Biochemist: The site offers small hydrophobic side chains, exposed backbone and a few charges, mostly on helices. How does a binder cover the greasy parts without leaving polar groups stranded?

Structural biologist: That is the problem posed by this HTH marR-type domain-containing protein from an unclassified Pseudonocardia. The structures and rankings here are all predictions, with no measured affinity behind them.

Biochemist: The target sequence is: MGEAGPSGADLLVRAGQLVLGARRARAAEHGLSLTAVRVLEELARAGGGLVQRELAARVRITPPTLTPVLDVLEAAGLATRTTDGVDRRLRRVVITGPGHARLRDAVAATHGPRLPEPPAAHADAVREYLVAVIAFLEQDRRDAPL

The starting minibinder is: DEEEEEEEEREAFFGAARAPLRKNKGSNKALEKELLEAIDIAADEGDPEYLTFLAELLQILMRASQ

Structure prediction before any mutation:
């Protein structure tokens, strides 16, 4: 840190917060939280629905945090909760036809970053660095005591 | 204790919030957007009680907007 400027970590935090905020705003233009978009994406990928705890794990939030998101989705007709055929105390979450349609529009709006392209000479290096940072931090989290 | 207190606050707030939301469908779109963004922040912070509050308010807003 030879200069008095922000660290690389500070820059990553700031850029990440701005990207995330932009994605949240674009999802909200389609009547969805970004969290709800992620929930609908996991449900669509699964094809047959997911038990709520499994869905929470895939979206990386806790089940109590997921419950109110599901309440909103169900109220909007975008997902439903049904009793599991094997264990009646389990609730499966299933995306609806309207949920698929809403997801399709929202994905088109939120997945494309509207970011400047890095210079071509450095694009691979920037990508490789970001991938390495992510891998390092994910490995560090797994190595932390549980 | 705290769960009972939080439930009472939610019930009181929902009653008061529903009346104003029914009167202004145009501004409800802007409020909907703010609630959706706040829900994302609450989800990232892992605050299920606050997120439940926001989700319930959003549902009231959605009903008023129909």
């Amino acid at each position: 840190m030879g200069e008095a400027g922000p660290s690389g970590a500070d820059l990553l935090v700031r850029a990440g917060q701005l990207v995330l905020g932009a994605r949240r705003a674009r999802a909200a233009e389609h009547g969805l939280s970004l969290t709800a978009v992620r929930v609908l994406e996991e449900l669509a990928r699964a094809g047959g629905g997911l038990v709520q705890r499994e869905l929470a794990a895939r979206v990386r939030i806790t089940p109590p945090t997921l419950t109110p998101v599901l309440d909103v989705l169900e109220a909007a007709g975008l997902a439903t909760r049904t009793t599991d055929g094997v264990d009646r105390r389990l609730r499966r979450v299933v995306i609806t036809g309207p949920g698929h349609a809403r997801l399709r529009d929202a994905v088109a709006a939120t997945h494309g970053p509207r970011l400047p392209e890095p210079p071509a000479a450095h694009a691979d290096a920037v990508r490789e660095y970001l991938v390495a940072v992510i891998a390092f931090l994910e490995q560090d989290r797994r190595d932390a005591p549980l | 204790d705290e769960e009972e207190e939080e439930e009472e606050e939610r019930e009181a707030f929902f009653g008061a919030a529903r009346a104003p939301l029914r009167k202004n469908k145009g501004s409800n779109k802007a409020l909907e957007k703010e609630l959706l963004e706040a829900i994302d922040i609450a989800a990232d912070e892992g605050d299920p009680e606050y997120l439940t509050f926001l989700a319930e308010l959003l549902q009231i807003l959605m009903r008023a907007s129909q």

How do they meet?

Structural biologist: The binder's second helix lies against target Arg24, Ala25, Ala28 and the stretch from Gly31 to Thr35. Its third helix covers target Pro64, Pro68, Val69, Val72 and Ala75. Every change is in the binder, and each mutant is compared with the template, the best design so far.

Biochemist: What does Leu36→Ala + Pro48→Glu + Met62→Ile do?

Structural biologist: It ranks worse, with no reliable placement on the target. Leu36 ordinarily rests against target Ala28, Gly31, Leu32 and Ser33, Pro48 meets target Pro64, and Met62 is peripheral. Alanine may leave the leucine's space unfilled, but the changes cannot be separated.

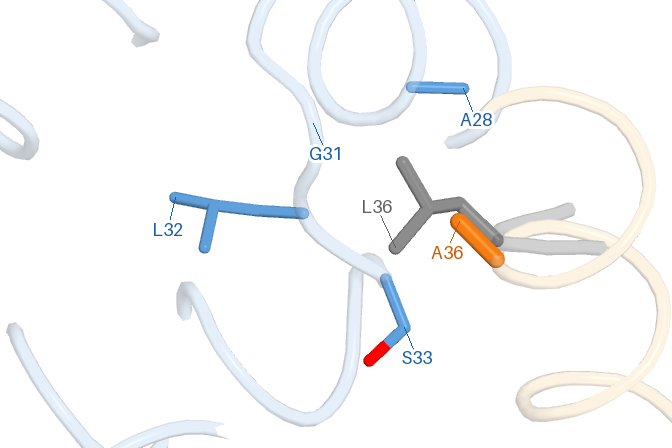
Leu36→Ala beside target Ala28, Gly31, Leu32 and Ser33, with the old side chain gray, the new one orange and target residues blue. Only one of the repeated predictions is pictured each time, with dashes for its possible hydrogen bonds; a bond that most other predictions lack is treated as absent in the text.

Biochemist: And Ile39→Val + Ala43→Arg + Ala55→Ile?

Structural biologist: The modelled interaction gets weaker, and the pose is uncertain. In the template, Ile39 grazes target Ser33, Ala43 brushes target Thr35, Ile61 and Thr65, and Ala55 sits on target Pro68. Enlarging both alanines could crowd the interface.

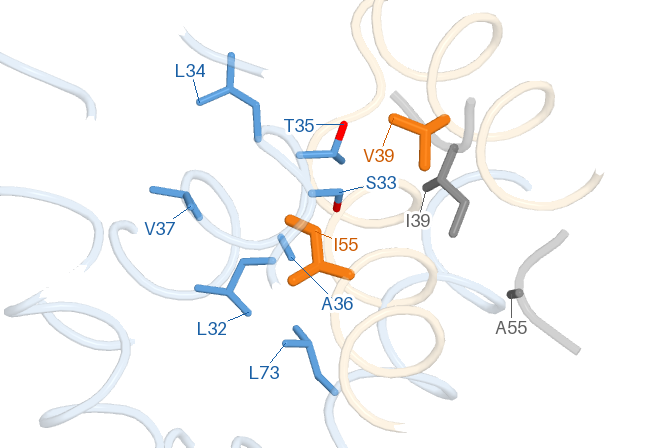
Ala55→Ile and Ile39→Val, overlaid on the template pose, with target Leu32 through Val37 and Leu73.

Biochemist: What about Arg18→Lys + Lys33→Ala + Met62→Ile?

Structural biologist: This ranks worse, without a dependable pose. Arg18 has no lasting target contact, whereas Lys33 lies across target Ala25 and Ala28. Lysine's hydrocarbon stem can cover small nonpolar residues, so shortening it is a plausible cost.

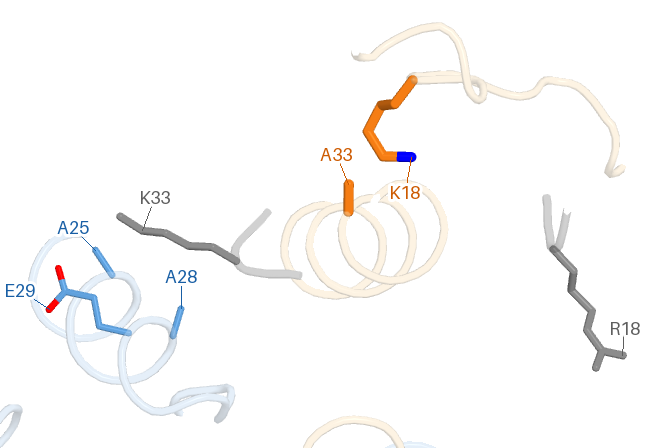
Lys33→Ala and Arg18→Lys, overlaid on the template pose, with target Ala25, Ala28 and Glu29.

Biochemist: How does Glu37→Asn + Ile39→Glu + Leu51→Ile fare?

Structural biologist: It ranks worse, and its position is unresolved. Asparagine may fall short of target Arg24, which Glu37 touches. Position 39 acquires a charge near target Ser33, and isoleucine reshapes the side chain covering target Pro68 and Val69. Any of these could contribute.

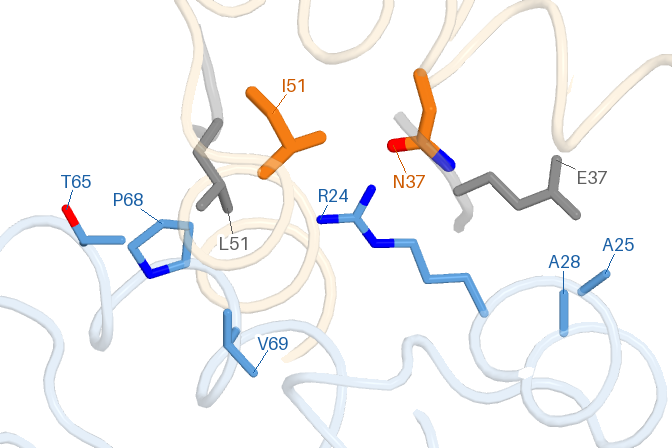
Leu51→Ile and Glu37→Asn, overlaid on the template pose, with target Arg24, Thr65, Pro68 and Val69.

Biochemist: Suppose we take Glu37→Arg alone?

Structural biologist: The modelled interaction weakens, and no clear pose emerges. A negative side chain next to target Arg24 becomes a larger, positive one, so repulsion or crowding is a reasonable inference.

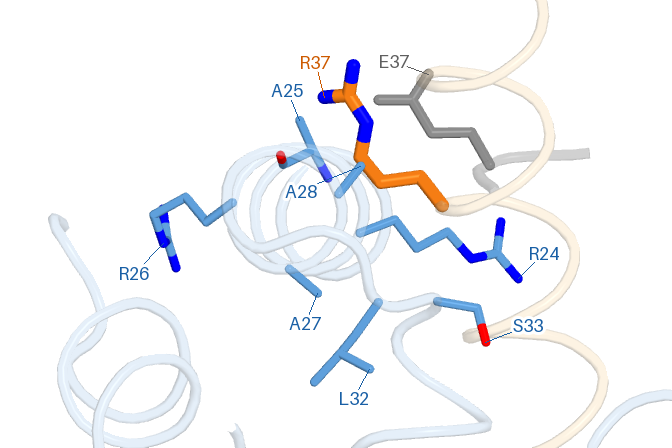
Glu37→Arg, overlaid on the template pose, with target Arg24 through Ala28.

Biochemist: What happens with Lys23→Ser + Asp44→Glu + Gln59→Ile?

Structural biologist: It ranks better and becomes the template. Position 23 stays off the interface, and Glu44 preserves the salt bridge to target Arg24. Ile59 keeps glutamine's contacts with target Val72 and Ala75 and adds Asp71, while binder Leu51 trades target Val69 for Thr65. Isoleucine plausibly suits that largely nonpolar patch, though its contribution is not isolated.

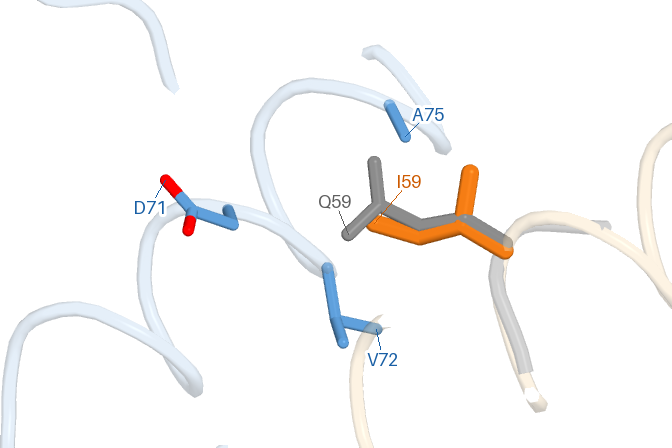
Gln59→Ile with target Asp71, Val72 and Ala75.

Biochemist: And Leu36→Arg + Ile39→Ser + Asp40→Asn?

Structural biologist: That ranks far worse, with no trustworthy pose. Asp40 normally lies near target Arg24 and hydrogen-bonds to Thr35 and the backbone of Leu34 and Thr35. Asparagine removes the charge and swaps an acceptor for a donor. Meanwhile, arginine puts charge in Leu36's packing site, and serine shrinks position 39.

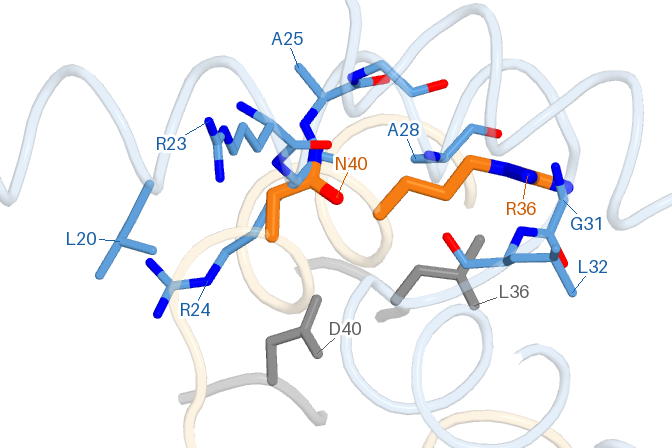
Leu36→Arg and Asp40→Asn, overlaid on the template pose, with target Arg24, Ala28, Gly31 and Leu32.

Biochemist: Where does Glu32→Thr + Pro48→Ala + Ile59→Thr land?

Structural biologist: It ranks worse. Position 32 loses its faint contact with target Gly31, and Ala48 still meets target Pro64. Thr59 only skims target Val72 and Ala75, so the smaller, more polar side chain is a likely contributor.

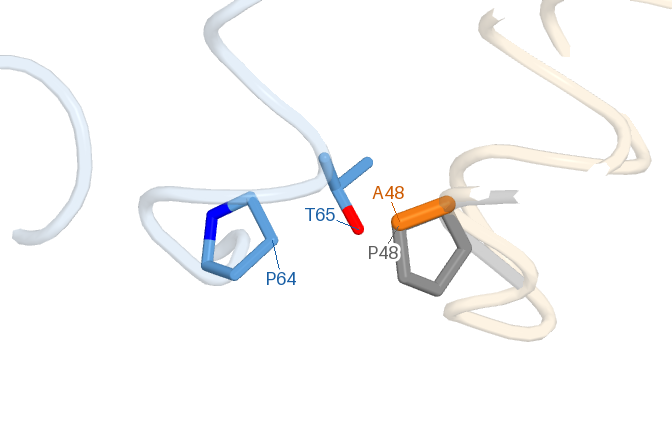
Pro48→Ala with target Pro64 and Thr65.

Biochemist: What of Glu32→Lys + Leu36→Tyr + Arg63→Val?

Structural biologist: The modelled interaction is weaker, and the placement is doubtful. Glu32 is marginal and Arg63 has no regular target partner. Suspicion therefore falls on tyrosine, whose rigid ring may not fit where leucine meets the target's Gly31 to Ser33 loop.

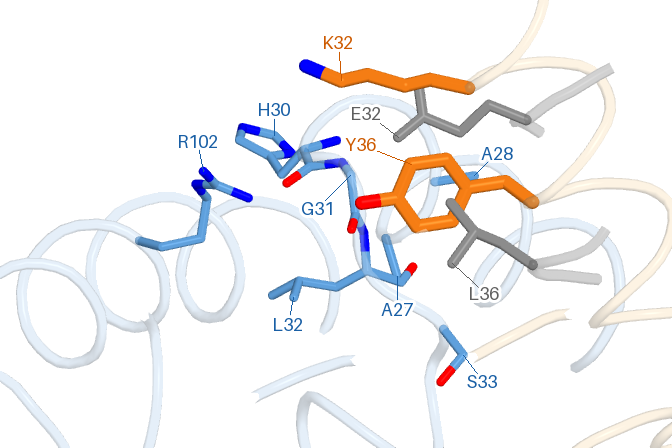
Leu36→Tyr and Glu32→Lys, overlaid on the template pose, with target Ala28, Gly31, Leu32 and Ser33.

Biochemist: And Lys33→Arg + Glu37→Arg + Ile39→Leu?

Structural biologist: It ranks worse and finds no convincing pose. In this template, Lys33 meets target Ala28 and Glu29, while Glu37 and Ile39 make only light contact. Arginine at 37, near target Arg24, is already unfavorable alone, so little follows about the other changes.

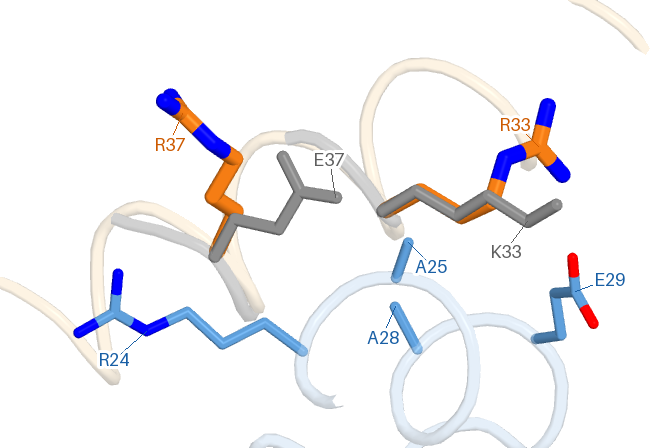
Lys33→Arg and Glu37→Arg with target Arg24, Ala25, Ala28 and Glu29.

Biochemist: How about Asp40→Asn + Pro48→Ile + Leu51→Phe?

Structural biologist: The modelled interaction gets much weaker, leaving the pose undetermined. Asparagine again alters Asp40's hydrogen-bonding group. Bulkier residues also replace Pro48, on target Pro64, and Leu51, on target Thr65 and Pro68. Both Asn40 mutants fall steeply, which implicates that change without isolating it.

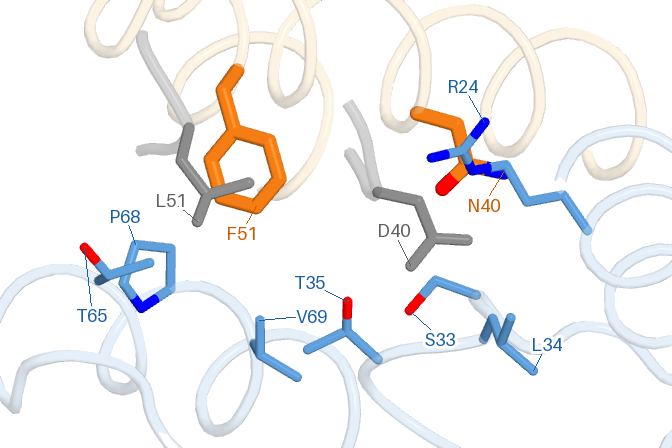
Asp40→Asn and Leu51→Phe, overlaid on the template pose, with target Arg24, Leu34, Thr35, Thr65 and Pro68.

Biochemist: What does Pro48→Glu do by itself?

Structural biologist: It ranks better and is carried forward. Glu48 retains contact with target Pro64 and adds a hydrogen bond to Thr62, which proline's side chain cannot make. Elsewhere, binder Asp40 leaves target Ser33 and forms a salt bridge with Arg24, while binder Glu37 and Ile41 settle against target Ala25 and Arg24, respectively. The first mutant also contains Glu48, so its other changes may mask a benefit.

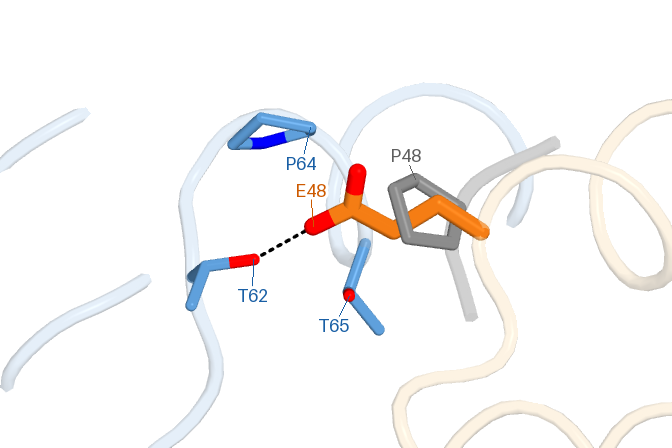
Pro48→Glu with target Thr62, Pro64 and Thr65.

Biochemist: And Lys33→Leu + Ala43→Gly + Glu44→Gln?

Structural biologist: This one ranks worse. Leu33 keeps target Ala28 but loses Glu29, Gly43 gives up target Thr35, and Gln44 offers target Arg24 a hydrogen bond in place of a salt bridge. Asp40 regains target Ser33, but its salt bridge disappears, as does Glu48's hydrogen bond. Poorer charge pairing and a helix loosened by glycine could both matter.

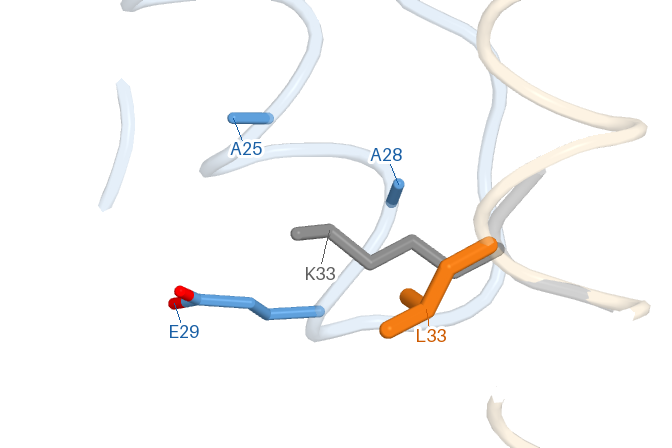
Lys33→Leu with target Ala25, Ala28 and Glu29.

Biochemist: What comes of Leu36→Ile + Glu37→Thr + Ala43→Gly?

Structural biologist: It ranks far worse, and no pose can be trusted. These positions normally touch the target at Arg24, Ala25, Ala28, Gly31 to Ser33, and Thr35. All the replacements favor helices less, so the binder's second helix may suffer along with its fit.

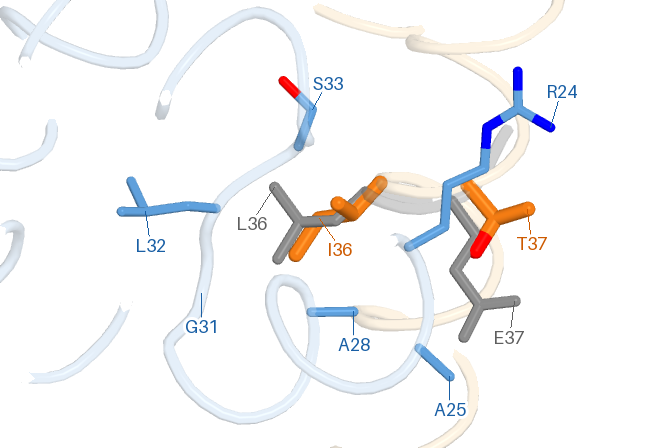
Leu36→Ile and Glu37→Thr with target Arg24, Ala25, Ala28 and Gly31 through Ser33.

Biochemist: And Glu37→Gln + Ala43→Val + Thr52→Gln?

Structural biologist: The modelled interaction gets stronger, making this the template. Gln37 keeps target Arg24 and Ala25 and reaches Ala28, so a negative charge there seems dispensable. Val43 adds target Thr65 to Thr35, while position 52 still only brushes target Pro68. Asp40 returns to target Ser33 and loses its salt bridge, and Glu48 loses its hydrogen bond. Broader packing may outweigh those losses.

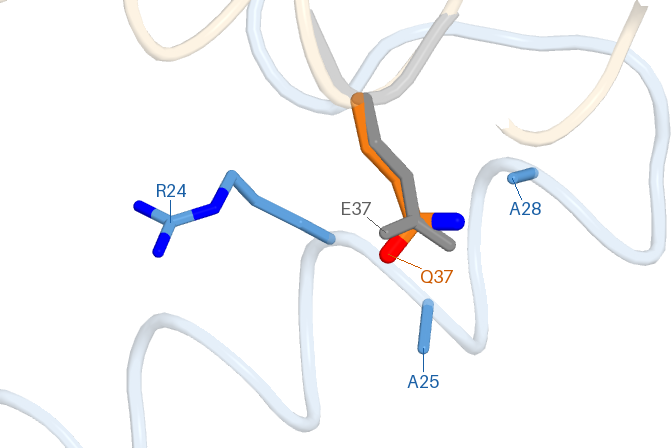
Glu37→Gln with target Arg24, Ala25 and Ala28.

Biochemist: How does Asp40→Gly + Glu48→Lys + Ala55→Glu compare?

Structural biologist: It ranks far worse, with no settled placement. Glycine removes the side chain that bonds to target Leu34 and Thr35. Lysine reverses the charge near target Pro64, and glutamate brings bulk and charge against target Pro68. Each is a possible liability.

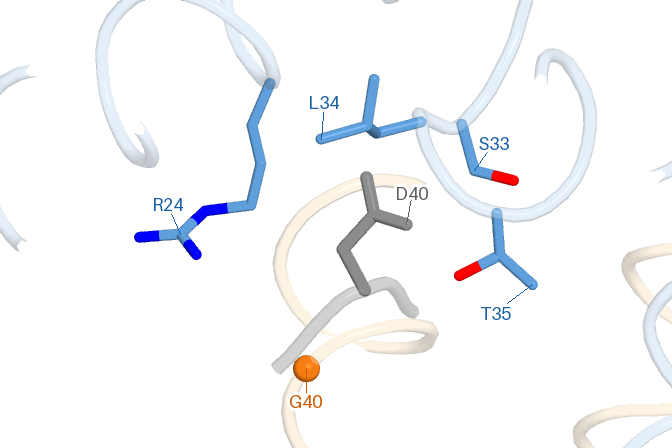
Asp40→Gly, overlaid on the template pose, with target Arg24, Ser33, Leu34 and Thr35.

Biochemist: And just Asp40→Glu?

Structural biologist: The modelled interaction becomes much weaker, and the pose is no longer credible. The charge is unchanged, but an extra methylene probably displaces the carboxylate from the backbone of target Leu34 and Thr35. Together with the asparagine and glycine mutants, this suggests that both length and chemistry matter.

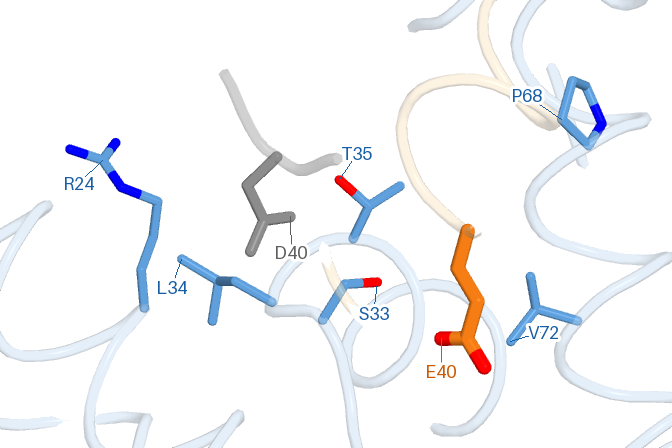
Asp40→Glu, overlaid on the template pose, with target Arg24, Ser33, Leu34 and Thr35.

Biochemist: What about Gly15→Ala + Pro20→Arg + Met62→Ile?

Structural biologist: It ranks better and is kept. Positions 15 and 20 make no persistent target contact before or after. Ile62 holds target Ala76 but loses methionine's contact with Ala75, whose backbone now hydrogen-bonds to binder Gln66. The contacts don't fully explain the gain; replacing glycine and proline may steady the first helix. Ile62 also appears in lower-ranking mutants, so its own effect is unclear.

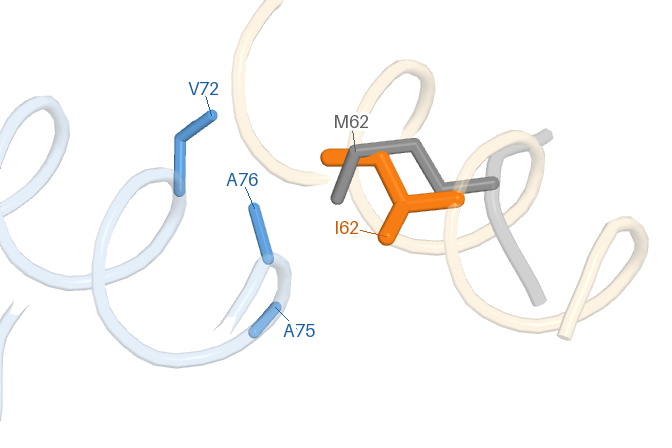
Met62→Ile with target Val72, Ala75 and Ala76.

Biochemist: Which design comes out best overall?

Structural biologist: That last one, which ranks far better than the start and has a confidently predicted interface. It carries Gly15→Ala + Pro20→Arg + Lys23→Ser + Glu37→Gln + Ala43→Val + Asp44→Glu + Pro48→Glu + Thr52→Gln + Gln59→Ile + Met62→Ile.

Its sequence is: DEEEEEEEEREAFFAAARARLRSNKGSNKALEKELLQAIDIAVEEGDEEYLQFLAELLIILIRASQ

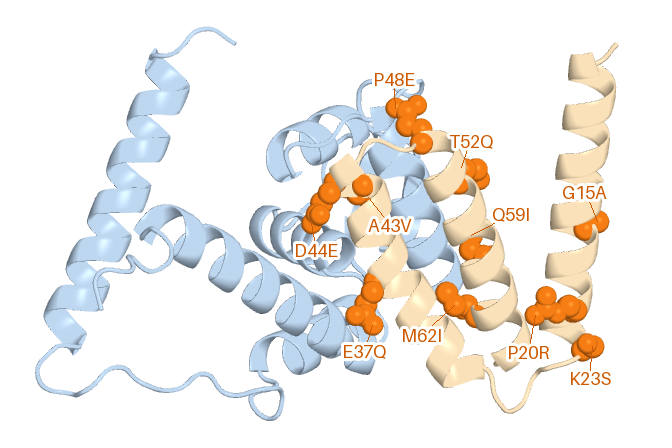
The final complex, with the target pale blue, the binder pale orange and side chains that differ from the start as orange spheres.

Biochemist: So what does this target want from a binder?

Structural biologist: The predictions favor aspartate at binder position 40, hydrogen-bonded to target Leu34 and Thr35, and leucine at 36 against the neighboring loop. They also favor an acid at 44 for target Arg24, with the long stems of Lys33 and Gln37 over target Ala28.

Along the other side, they favor modest aliphatic side chains: binder Val43 and Leu51 at target Thr65, Leu51 and Ala55 at Pro68, Leu58 and Ile59 at Val72, and Ile62 at Ala76. Glutamate at 48 helps when introduced alone, although its contacts do not persist in the final model.

The clearest things to avoid are arginine at 37 and replacing Asp40, even with glutamate. From combined changes only, the predictions also discourage replacing Leu36, enlarging Ala55, and putting glycine or arginine at 43.